Q: What are the starting sequences, and how does the binder sit on its target?

A: The target is a restriction endonuclease from unclassified Eubacteriales, possibly a single domain: MDGREFERFCAMLLQKNGFTKVQLTQASGDQGVDILAEKGGVQYAIQCKCYSSDLGNTPVQEVNAGRMIYGRHVGVVMTNRYFTRGAKEAAAQTNVLLWDRDTMKDFMRNI

The binder is a nanobody, numbered sequentially along its chain: QVQLQESGGGLVQPGGSLRLSCAASGTTVSDSPFGWYRQAPGKERELVASIPSEDFTLYAESVEGRFTISRDNVKNTLYLQMNSLKPEDTAMYYCRDLFTDSWGQGTQVTVSS

This is the structural model for those sequences.
């Protein structure tokens, strides 16, 4: 329940920020991808995490695997919090972007 | 159809508190992301607080630590608790169901000595 509501909110934010073909996945999340979206010819696979603390490297690894399963160019972890150094290091070695609370605030300017 | 009715605004002195309410019908406050917006004279409407999920709230930097958004699923009502009010908080306050893009009529908050 909680995670699905957050995923729907993130999908709406993306639509308002120029992303197209925004879809929520119907899977249980076993591929680590909650949202598929496109912008500027780039295809995104996005995992949404609503946590009470900062995110480590596990979501990065999950979405990178899920990105490859869905055949997407870039993976994203999108969160209401911040990322640890370990998460940032993991993302730097993969095609994964980290969208933290500040990124979400920027997106919210357009809603 | 969605209907949102704000209440709880008024005149308050600096440092005071108010609690705004938004009674909802035609939508369920637990099933949609909701937000409070405000518009001061001569300014654009701005997001003040949102509650996209039970475990996630977002606040404008200018109100963080002073305002609290919450919802009561039994009463189907969204709240904004406003503490330590400042003159710059003076505005018309609106609630919004972000999925349906439905707005209330607004409630005026005036912070003045």
């Amino acid at each position: 329940m909680d995670g699905r509501e957050f995923e729907r909110f993130c999908a709406m934010l993306l639509q308002k920020n120029g992303f197209t073909k925004v879809q929520l996945t119907q899977a249980s999340g076993d591929q680590g991808v909650d949202i598929l979206a496109e912008k500027g010819g780039v295809q995104y696979a996005i995992q949404c995490k609503c946590y009470s603390s900062d995110l480590g490297n596990t979501p990065v690894q999950e979405v990178n695997a899920g990105r490859m399963i869905y055949g997407r160019h870039v993976g994203v972890v999108m969160t209401n919090r911040y990322f640890t150094r370990g998460a940032k290091e993991a993302a730097a070695q993969t095609n994964v972007l980290l969208w933290d609370r500040d990124t979400m605030k920027d997106f919210m300017r357009n809603i | 159809q969605v209907q949102l009715q704000e209440s709880g605004g008024g005149l308050v002195q600096p440092g005071g508190s108010l609690r705004l309410s938004c009674a909802a019908s035609g939508t369920t406050v637990s099933d949609s992301p909701f937000g409070w917006y405000r518009q001061a004279p001569g300014k654009e409407r701005e997001l003040v607080a949102s509650i996209p999920s039970e475990d996630f709230t977002l606040y404008a930097e200018s109100v963080e630590g002073r305002f609290t958004i919450s919802r009561d699923n039994v009463k189907n009502t969204l709240y904004l608790q406003m503490n330590s009010l400042k003159p710059e908080d003076t505005a018309m306050y609106y609630c919004r169901d972000l999925f349906t893009d439905s707005w209330g009529q607004g409630t005026q908050v005036t912070v003045s000595s």

It starts without a reliable pose on the target. All structures and binding effects here are computed, and none is measured.

Q: Does P52G+F56Y cost us anything in binding to the target?

A: Yes, some predicted binding is lost. The mutations loosen the binder's CDR2 backbone and add a hydroxyl to an aromatic ring. Neither design has a reliable pose, so contacts cannot explain the loss. The starting design remains our baseline, the best so far.

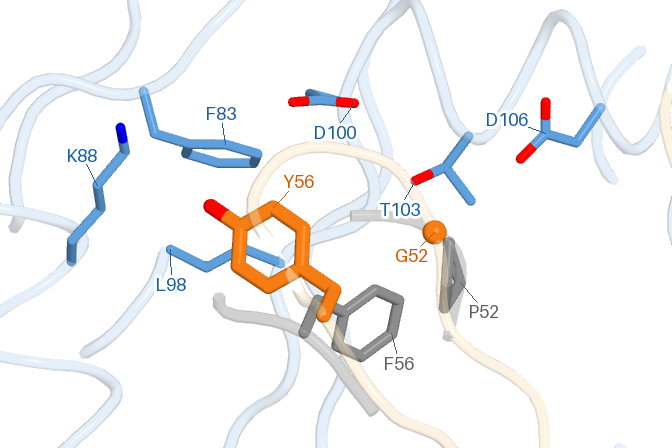
P52G+F56Y near target Phe83, Lys88 and Asp100, with the old binder laid onto the new pose, old side chains gray, new ones orange and target residues blue. Dashes in these pictures mark polar contacts in a single prediction; the text goes by what most predictions agree on, which may be fewer bonds.

Q: Say we engineered D31E+D55L into the binder. Gain, loss, or no real change?

A: A predicted gain, and both mutations enter the baseline. A pose emerges in which CDR1's Glu31 makes a backbone hydrogen bond to target Arg8. In CDR2, Leu55 rests against target Cys50 and Tyr51, with a backbone hydrogen bond to Asn80. Leucine plausibly suits that nonpolar patch better than charged aspartate, though neither mutation is tested alone.

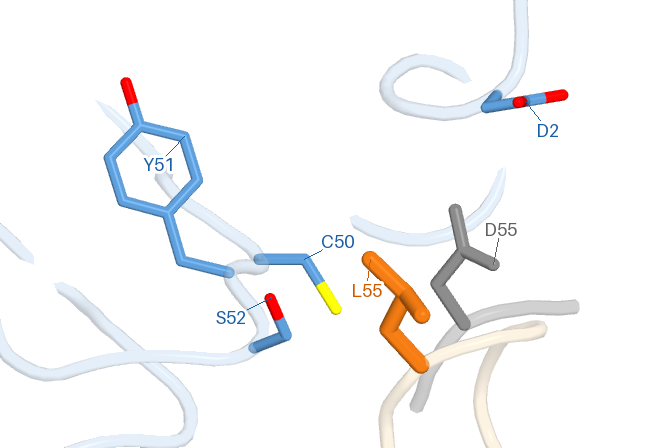
D55L beside target Cys50, Tyr51 and Ser52.

Q: Assuming the F56L variant were built, would it beat the baseline?

A: Probably not; it is predicted to fall far short. The binder's Phe56 nestles among target Phe6, Asn80, Arg101 and Met104, and with leucine no dependable pose remains. Hydrophobicity alone seems insufficient here, and the broad, flat ring probably matters.

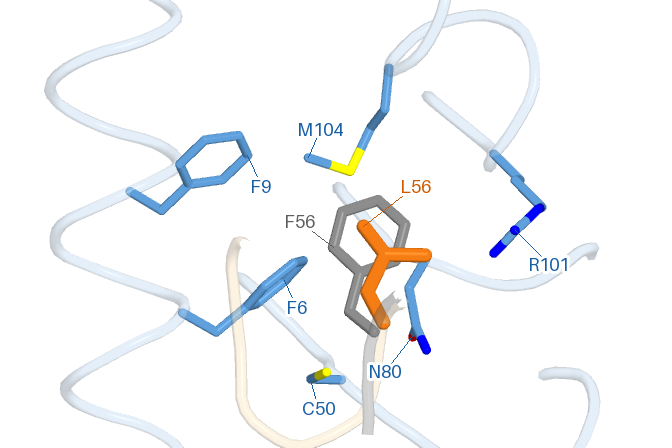
F56L laid onto the baseline pose, among target Phe6, Asn80, Arg101 and Met104.

Q: Does E54K make this a weaker binder?

A: Yes, much weaker in the prediction. Glu54 in the binder's CDR2 only grazes target Glu5. A positive charge might seem welcome near that acid, yet the pose becomes uncertain. The contacts don't explain why.

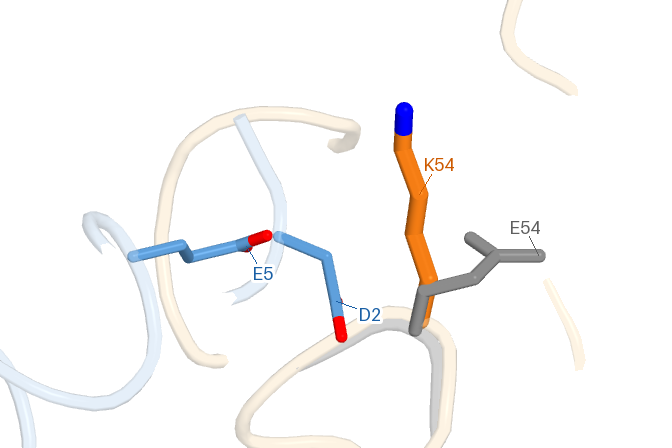
E54K near target Asp2 and Glu5.

Q: Would S30N+L98V help or hurt the interaction?

A: Hurt, and badly, the predictions say. The binder's Ser30 hardly reaches target Glu5, while Leu98 in CDR3 leans on target Ile111. The variant has no settled pose. Shorter valine may fail to reach its partner, but this trial cannot separate the mutations.

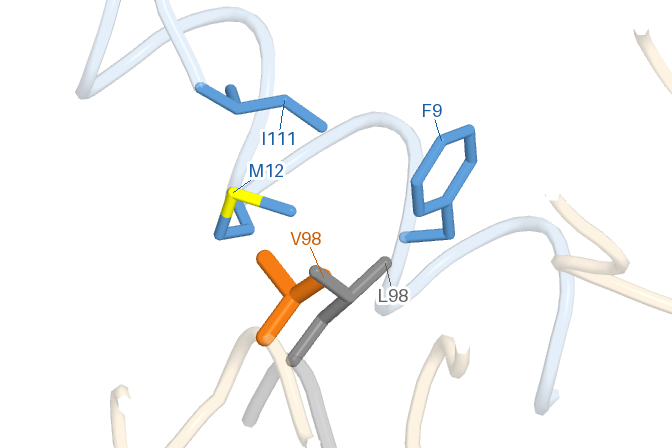
L98V near target Phe9, Met12 and Ile111.

Q: Can you tell me whether F56R+L58Y damages the interface?

A: Yes, predicted binding suffers severely, and the pose is no longer trustworthy. The binder's Phe56 gives way to a positive charge where it met target Arg101. Its CDR2 neighbor Leu58, which lay against target Lys105 and Met108, becomes bulkier. Repulsion or crowding could be responsible.

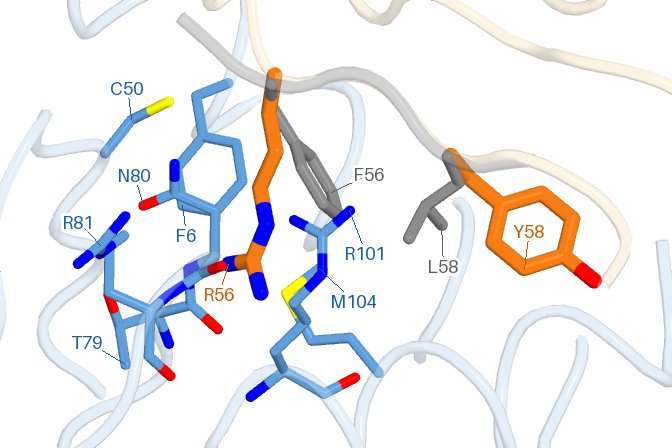
F56R+L58Y laid onto the baseline pose, near target Phe6, Asn80, Arg101 and Met104.

Q: Is there any binding cost to V29T+S30N?

A: No cost; predicted binding holds about level, and the baseline stays. Both CDR1 positions skim target Glu5 before and after, and Asn30 also brushes Met1. Elsewhere, binder Ser53 leaves target Phe6, and binder Phe99 leaves Met12. Tolerance of S30N here suggests that L98V drove the earlier loss.

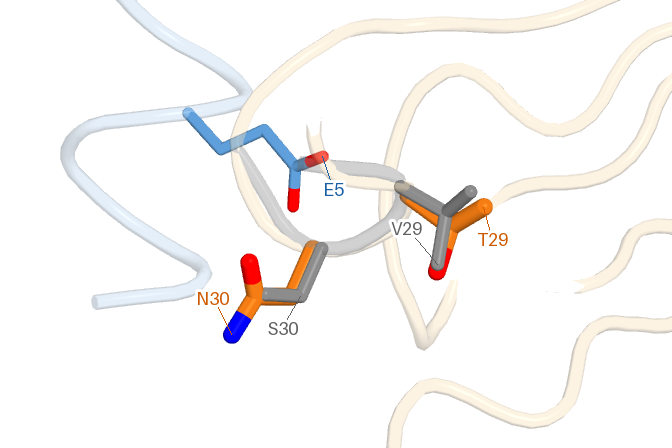
V29T+S30N beside target Glu5.

Q: Say we put in S32P+L58G. Gain, loss, or no real change?

A: A large predicted loss, with no convincing pose. The binder's Ser32 has only a glancing contact with target Glu5, but proline could distort CDR1. Glycine at 58 removes the side chain that covers target Lys105 and Met108. Either could contribute.

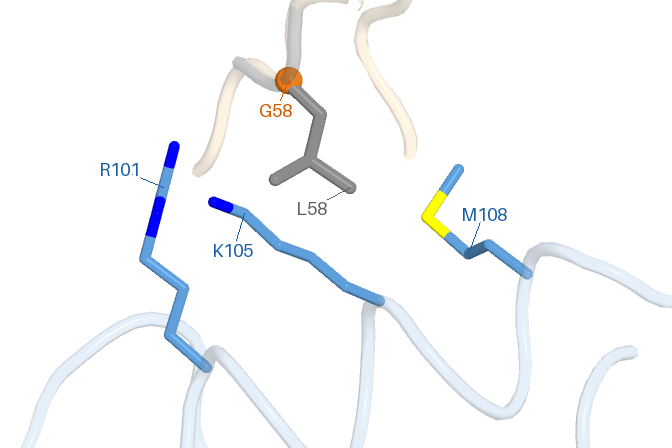
L58G laid onto the baseline pose, opposite target Arg101, Lys105 and Met108.

Q: If S32N+F56S were built, would it outdo the baseline?

A: Probably not; it is expected to trail far behind, and its placement is uncertain. Binder position 32 stays polar at the fringe near target Glu5, while small serine replaces the ring between target Phe6 and Met104. Given F56L, losing that ring is the likelier cause.

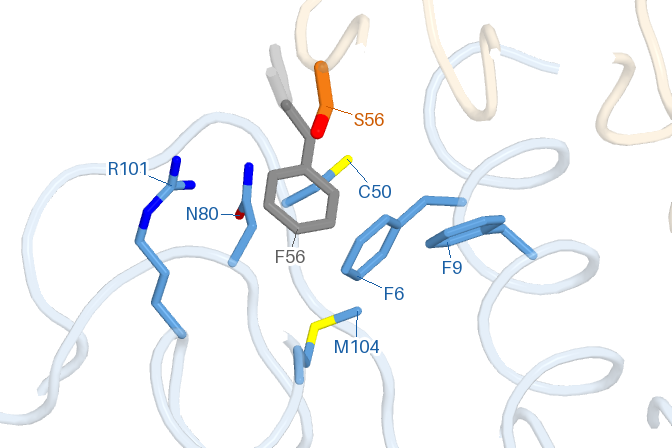
F56S among target Phe6, Asn80, Arg101 and Met104.

Q: I was wondering whether E31I+R96Y weakens the binder.

A: Yes, predicted binding is far weaker, without a reliable pose. In the baseline, binder Glu31 has its backbone hydrogen bond to target Arg8, and Arg96 in CDR3 just brushes target Ile111. Both mutations remove a charge, but the contacts don't reveal which matters.

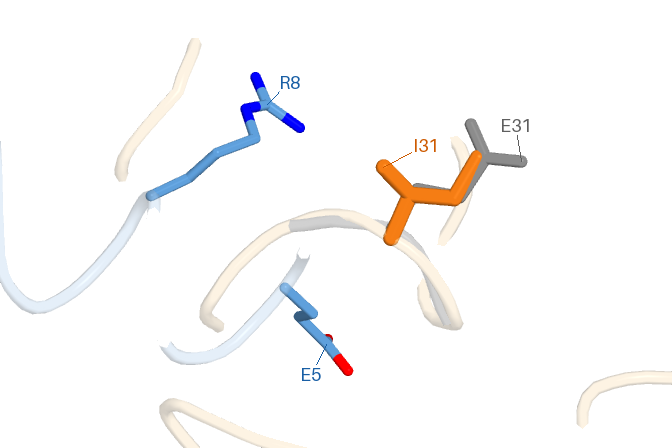
E31I laid onto the baseline pose, near target Glu5 and Arg8.

Q: Would P52V help or hurt?

A: Help, by a large predicted margin, so it joins the baseline. The binder's Val52 sits against target Phe9, as proline did, and binder Leu55 now also reaches target Ser52. Meanwhile, binder Glu31 loses its bond to Arg8, and binder Ser53 leaves Glu5 and Phe6. These contacts hardly explain such a gain. Perhaps valine frees CDR2 from proline's constraint while keeping the nonpolar contact that glycine could not offer.

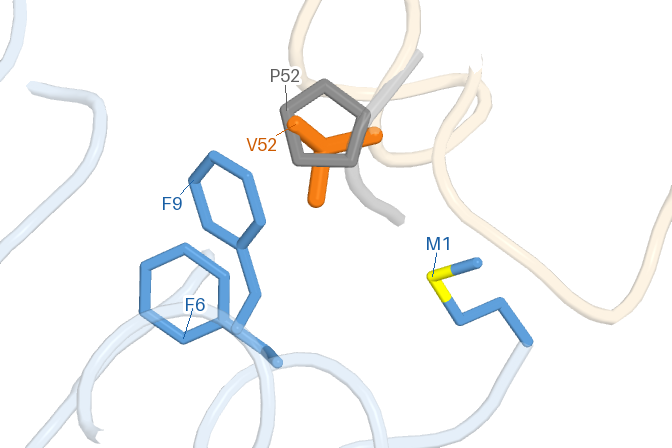
P52V near target Met1, Phe6 and Phe9.

Q: Does F56K+L58D damage the interface?

A: Yes, modelled binding suffers greatly, and no firm pose survives. The binder loses Phe56 from its pocket and Leu58 from against target Arg101, Lys105 and Met108. Aspartate might seem to complement those basic residues, but this surface probably needs nonpolar packing. The simultaneous loss of Phe56 leaves that unproven.

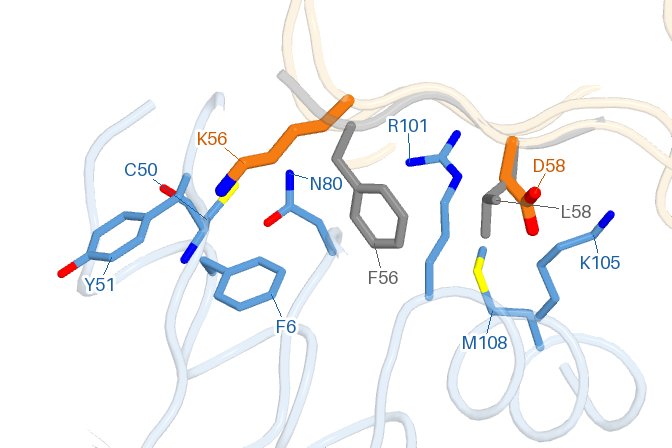
F56K+L58D laid onto the baseline pose, near target Phe6, Arg101, Lys105 and Met108.

Q: Does T57I+L98F cost us any binding?

A: No, it gains predicted binding, and both mutations carry forward. In CDR2, Ile57 keeps threonine's backbone hydrogen bond to target Arg101. In CDR3, Phe98 spans target Met12 and Ile111, where leucine met only Ile111. Binder Phe56 also picks up target Met108, and binder Phe99 picks up Glu5. The larger ring plausibly covers more hydrophobic surface, though the credit cannot be divided.

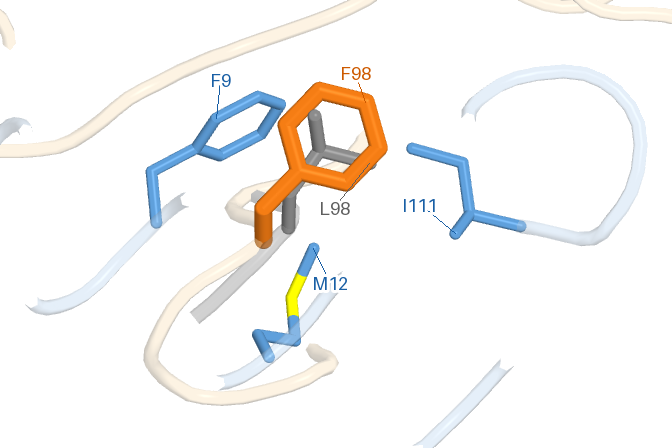
L98F near target Phe9, Met12 and Ile111.

Q: Say we introduced F99G. Gain, loss, or no real change?

A: A large computed loss. Phe99 in the binder's CDR3 lies across Glu5, Arg8 and Phe9 on a target helix, whereas glycine makes no lasting contact. The ring's coverage of that helix seems important, and glycine may also loosen the loop.

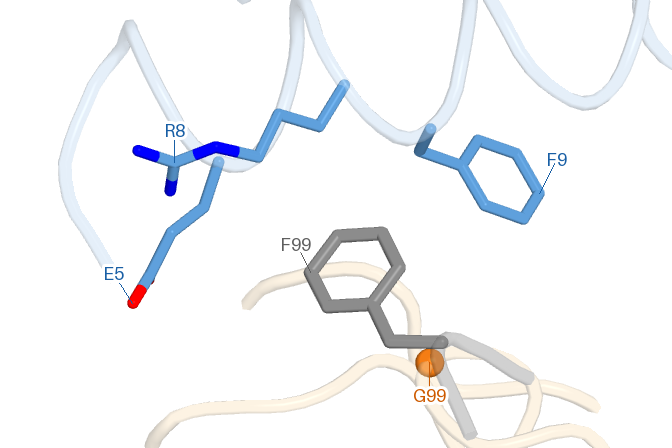
F99G opposite target Glu5, Arg8 and Phe9.

Q: Assuming S30G+E31D were built, would it beat the baseline?

A: Probably not; they are predicted to be about even, so the baseline stands. Binder position 30 gives up a faint contact with target Met1. Glu31 only skirted target Met1 and Glu5, and Asp31 sits near the like charge of Glu5. This edge of CDR1 appears to contribute little direct contact.

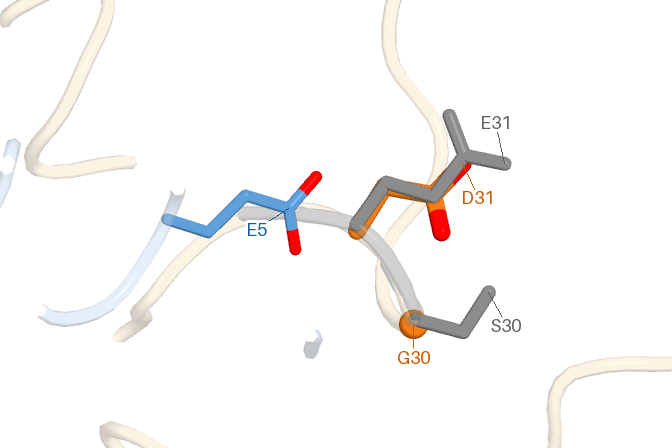
S30G+E31D near target Glu5.

Q: Might F98P make this a weaker binder?

A: Yes, a far weaker one by prediction. The binder's Pro98 keeps target Met12 but loses Ile111, and framework Tyr37 loses its hydrogen bond to the Ile111 backbone. Binder Arg96 bonds to that backbone instead, and binder Phe99 trades target Glu5 for Met12, but these evidently don't compensate. Proline probably lacks the reach and may bend CDR3.

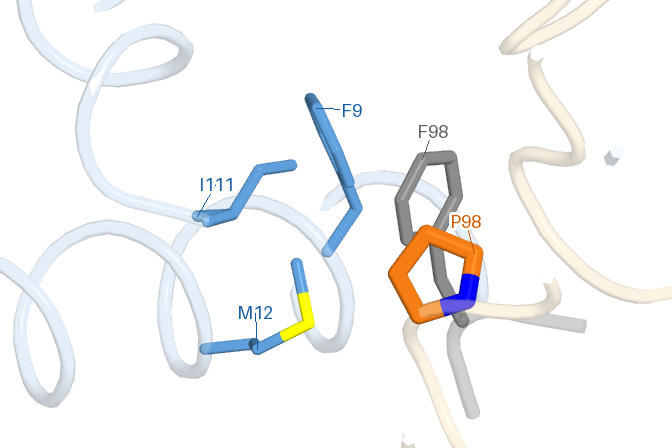
F98P near target Phe9, Met12 and Ile111.

Q: Would P33V+S53L help or hurt the interaction?

A: Hurt, with a steep predicted drop. In CDR1, Val33 retains target Phe9 but loses proline's contact with Met1, while CDR2 position 53 moves from Met1 to Glu5. The pose shifts, and binder Leu55 loses target Tyr51, Ser52 and its bond to Asn80. Binder Leu47, Leu55 and Phe56 newly meet target Met108, Phe6 and Cys50, respectively, apparently a poor exchange. Either mutation could drive the shift.

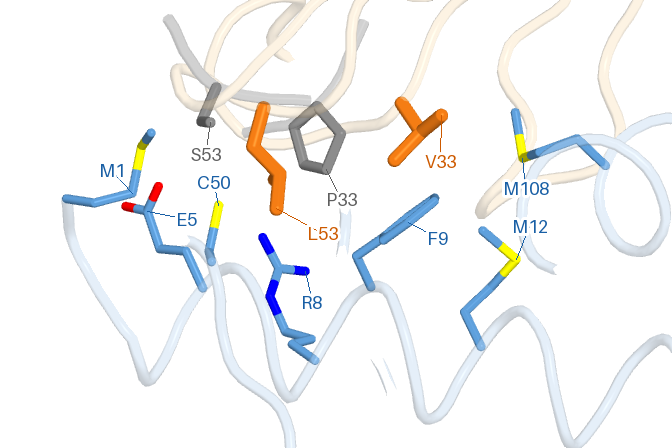
P33V+S53L near target Met1, Glu5 and Phe9.

Q: Can you tell me whether F98S+F99W harms the interface?

A: Yes, binding is predicted to suffer heavily, and the pose becomes unreliable. Serine removes the binder's ring from target Met12 and Ile111, while tryptophan enlarges the one against Glu5, Arg8 and Phe9. Lost packing at 98 could suffice, so tryptophan's own effect is unknown.

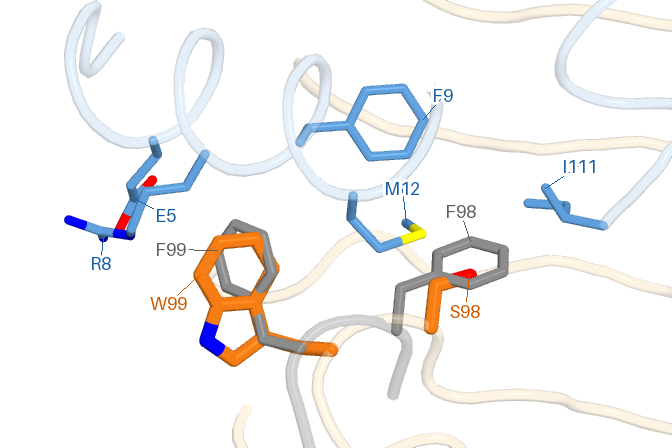
F98S+F99W near target Glu5, Arg8, Phe9, Met12 and Ile111.

Q: Does L58A+F99L cost us anything in binding?

A: Yes, predicted binding falls, though less sharply. The binder's Ala58 no longer holds target Lys105 and Met108, and Leu99 keeps only Arg8 of phenylalanine's partners. Binder Val52 gains target Phe6, while binder Phe56 trades Phe6 for Lys105. Both smaller side chains cover less surface, which probably explains the decline.

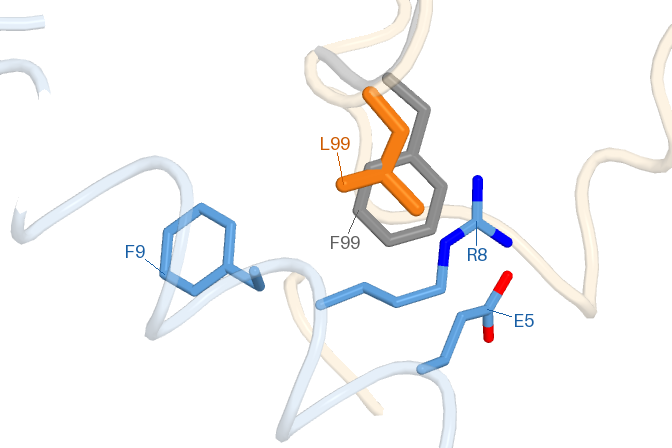
F99L near target Glu5, Arg8 and Phe9.

Q: Which design comes out best overall?

A: The one carrying D31E+P52V+D55L+T57I+L98F. It is predicted to bind far better than the start, with moderate confidence in its interface.

Its sequence is: QVQLQESGGGLVQPGGSLRLSCAASGTTVSESPFGWYRQAPGKERELVASIVSELFILYAESVEGRFTISRDNVKNTLYLQMNSLKPEDTAMYYCRDFFTDSWGQGTQVTVSS

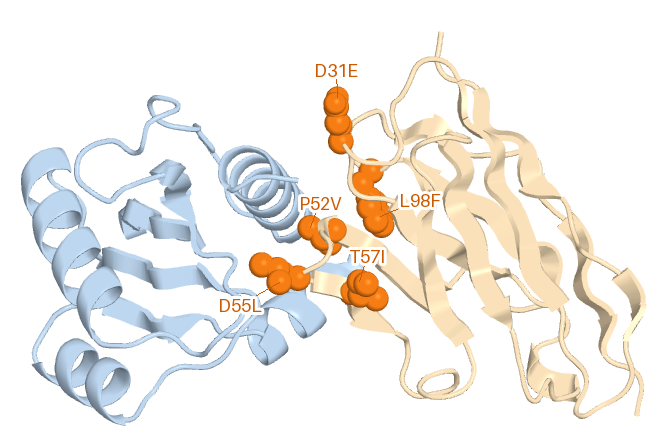
The final complex, with the target pale blue, the binder pale orange and side chains that differ from the start as orange spheres.

Q: What does this target want from a binder?

A: The predictions favor nonpolar coverage of its helices and neighboring loops. In the binder's CDR2, that means Val52 against target Phe9, Leu55 against Cys50, Tyr51 and Ser52, and Leu58 against Lys105 and Met108. Phe56 fills the space among target Phe6, Asn80, Arg101, Met104 and Met108. In CDR3, the favored rings are Phe98 on target Met12 and Ile111, and Phe99 on Glu5, Arg8 and Phe9.

Backbone hydrogen bonds link binder Leu55 to target Asn80 and binder Ile57 to Arg101, while binder Tyr37 bonds to the backbone of Ile111. Binder Pro33 and Ser53, both on target Met1, look worth keeping, whereas positions 29 to 31 tolerate modest changes.

The predictions argue against shrinking the binder's side chains at 56, 58, 98 or 99, adding charge at 56 or 58, or placing lysine at 54, although several of these were tested only in pairs.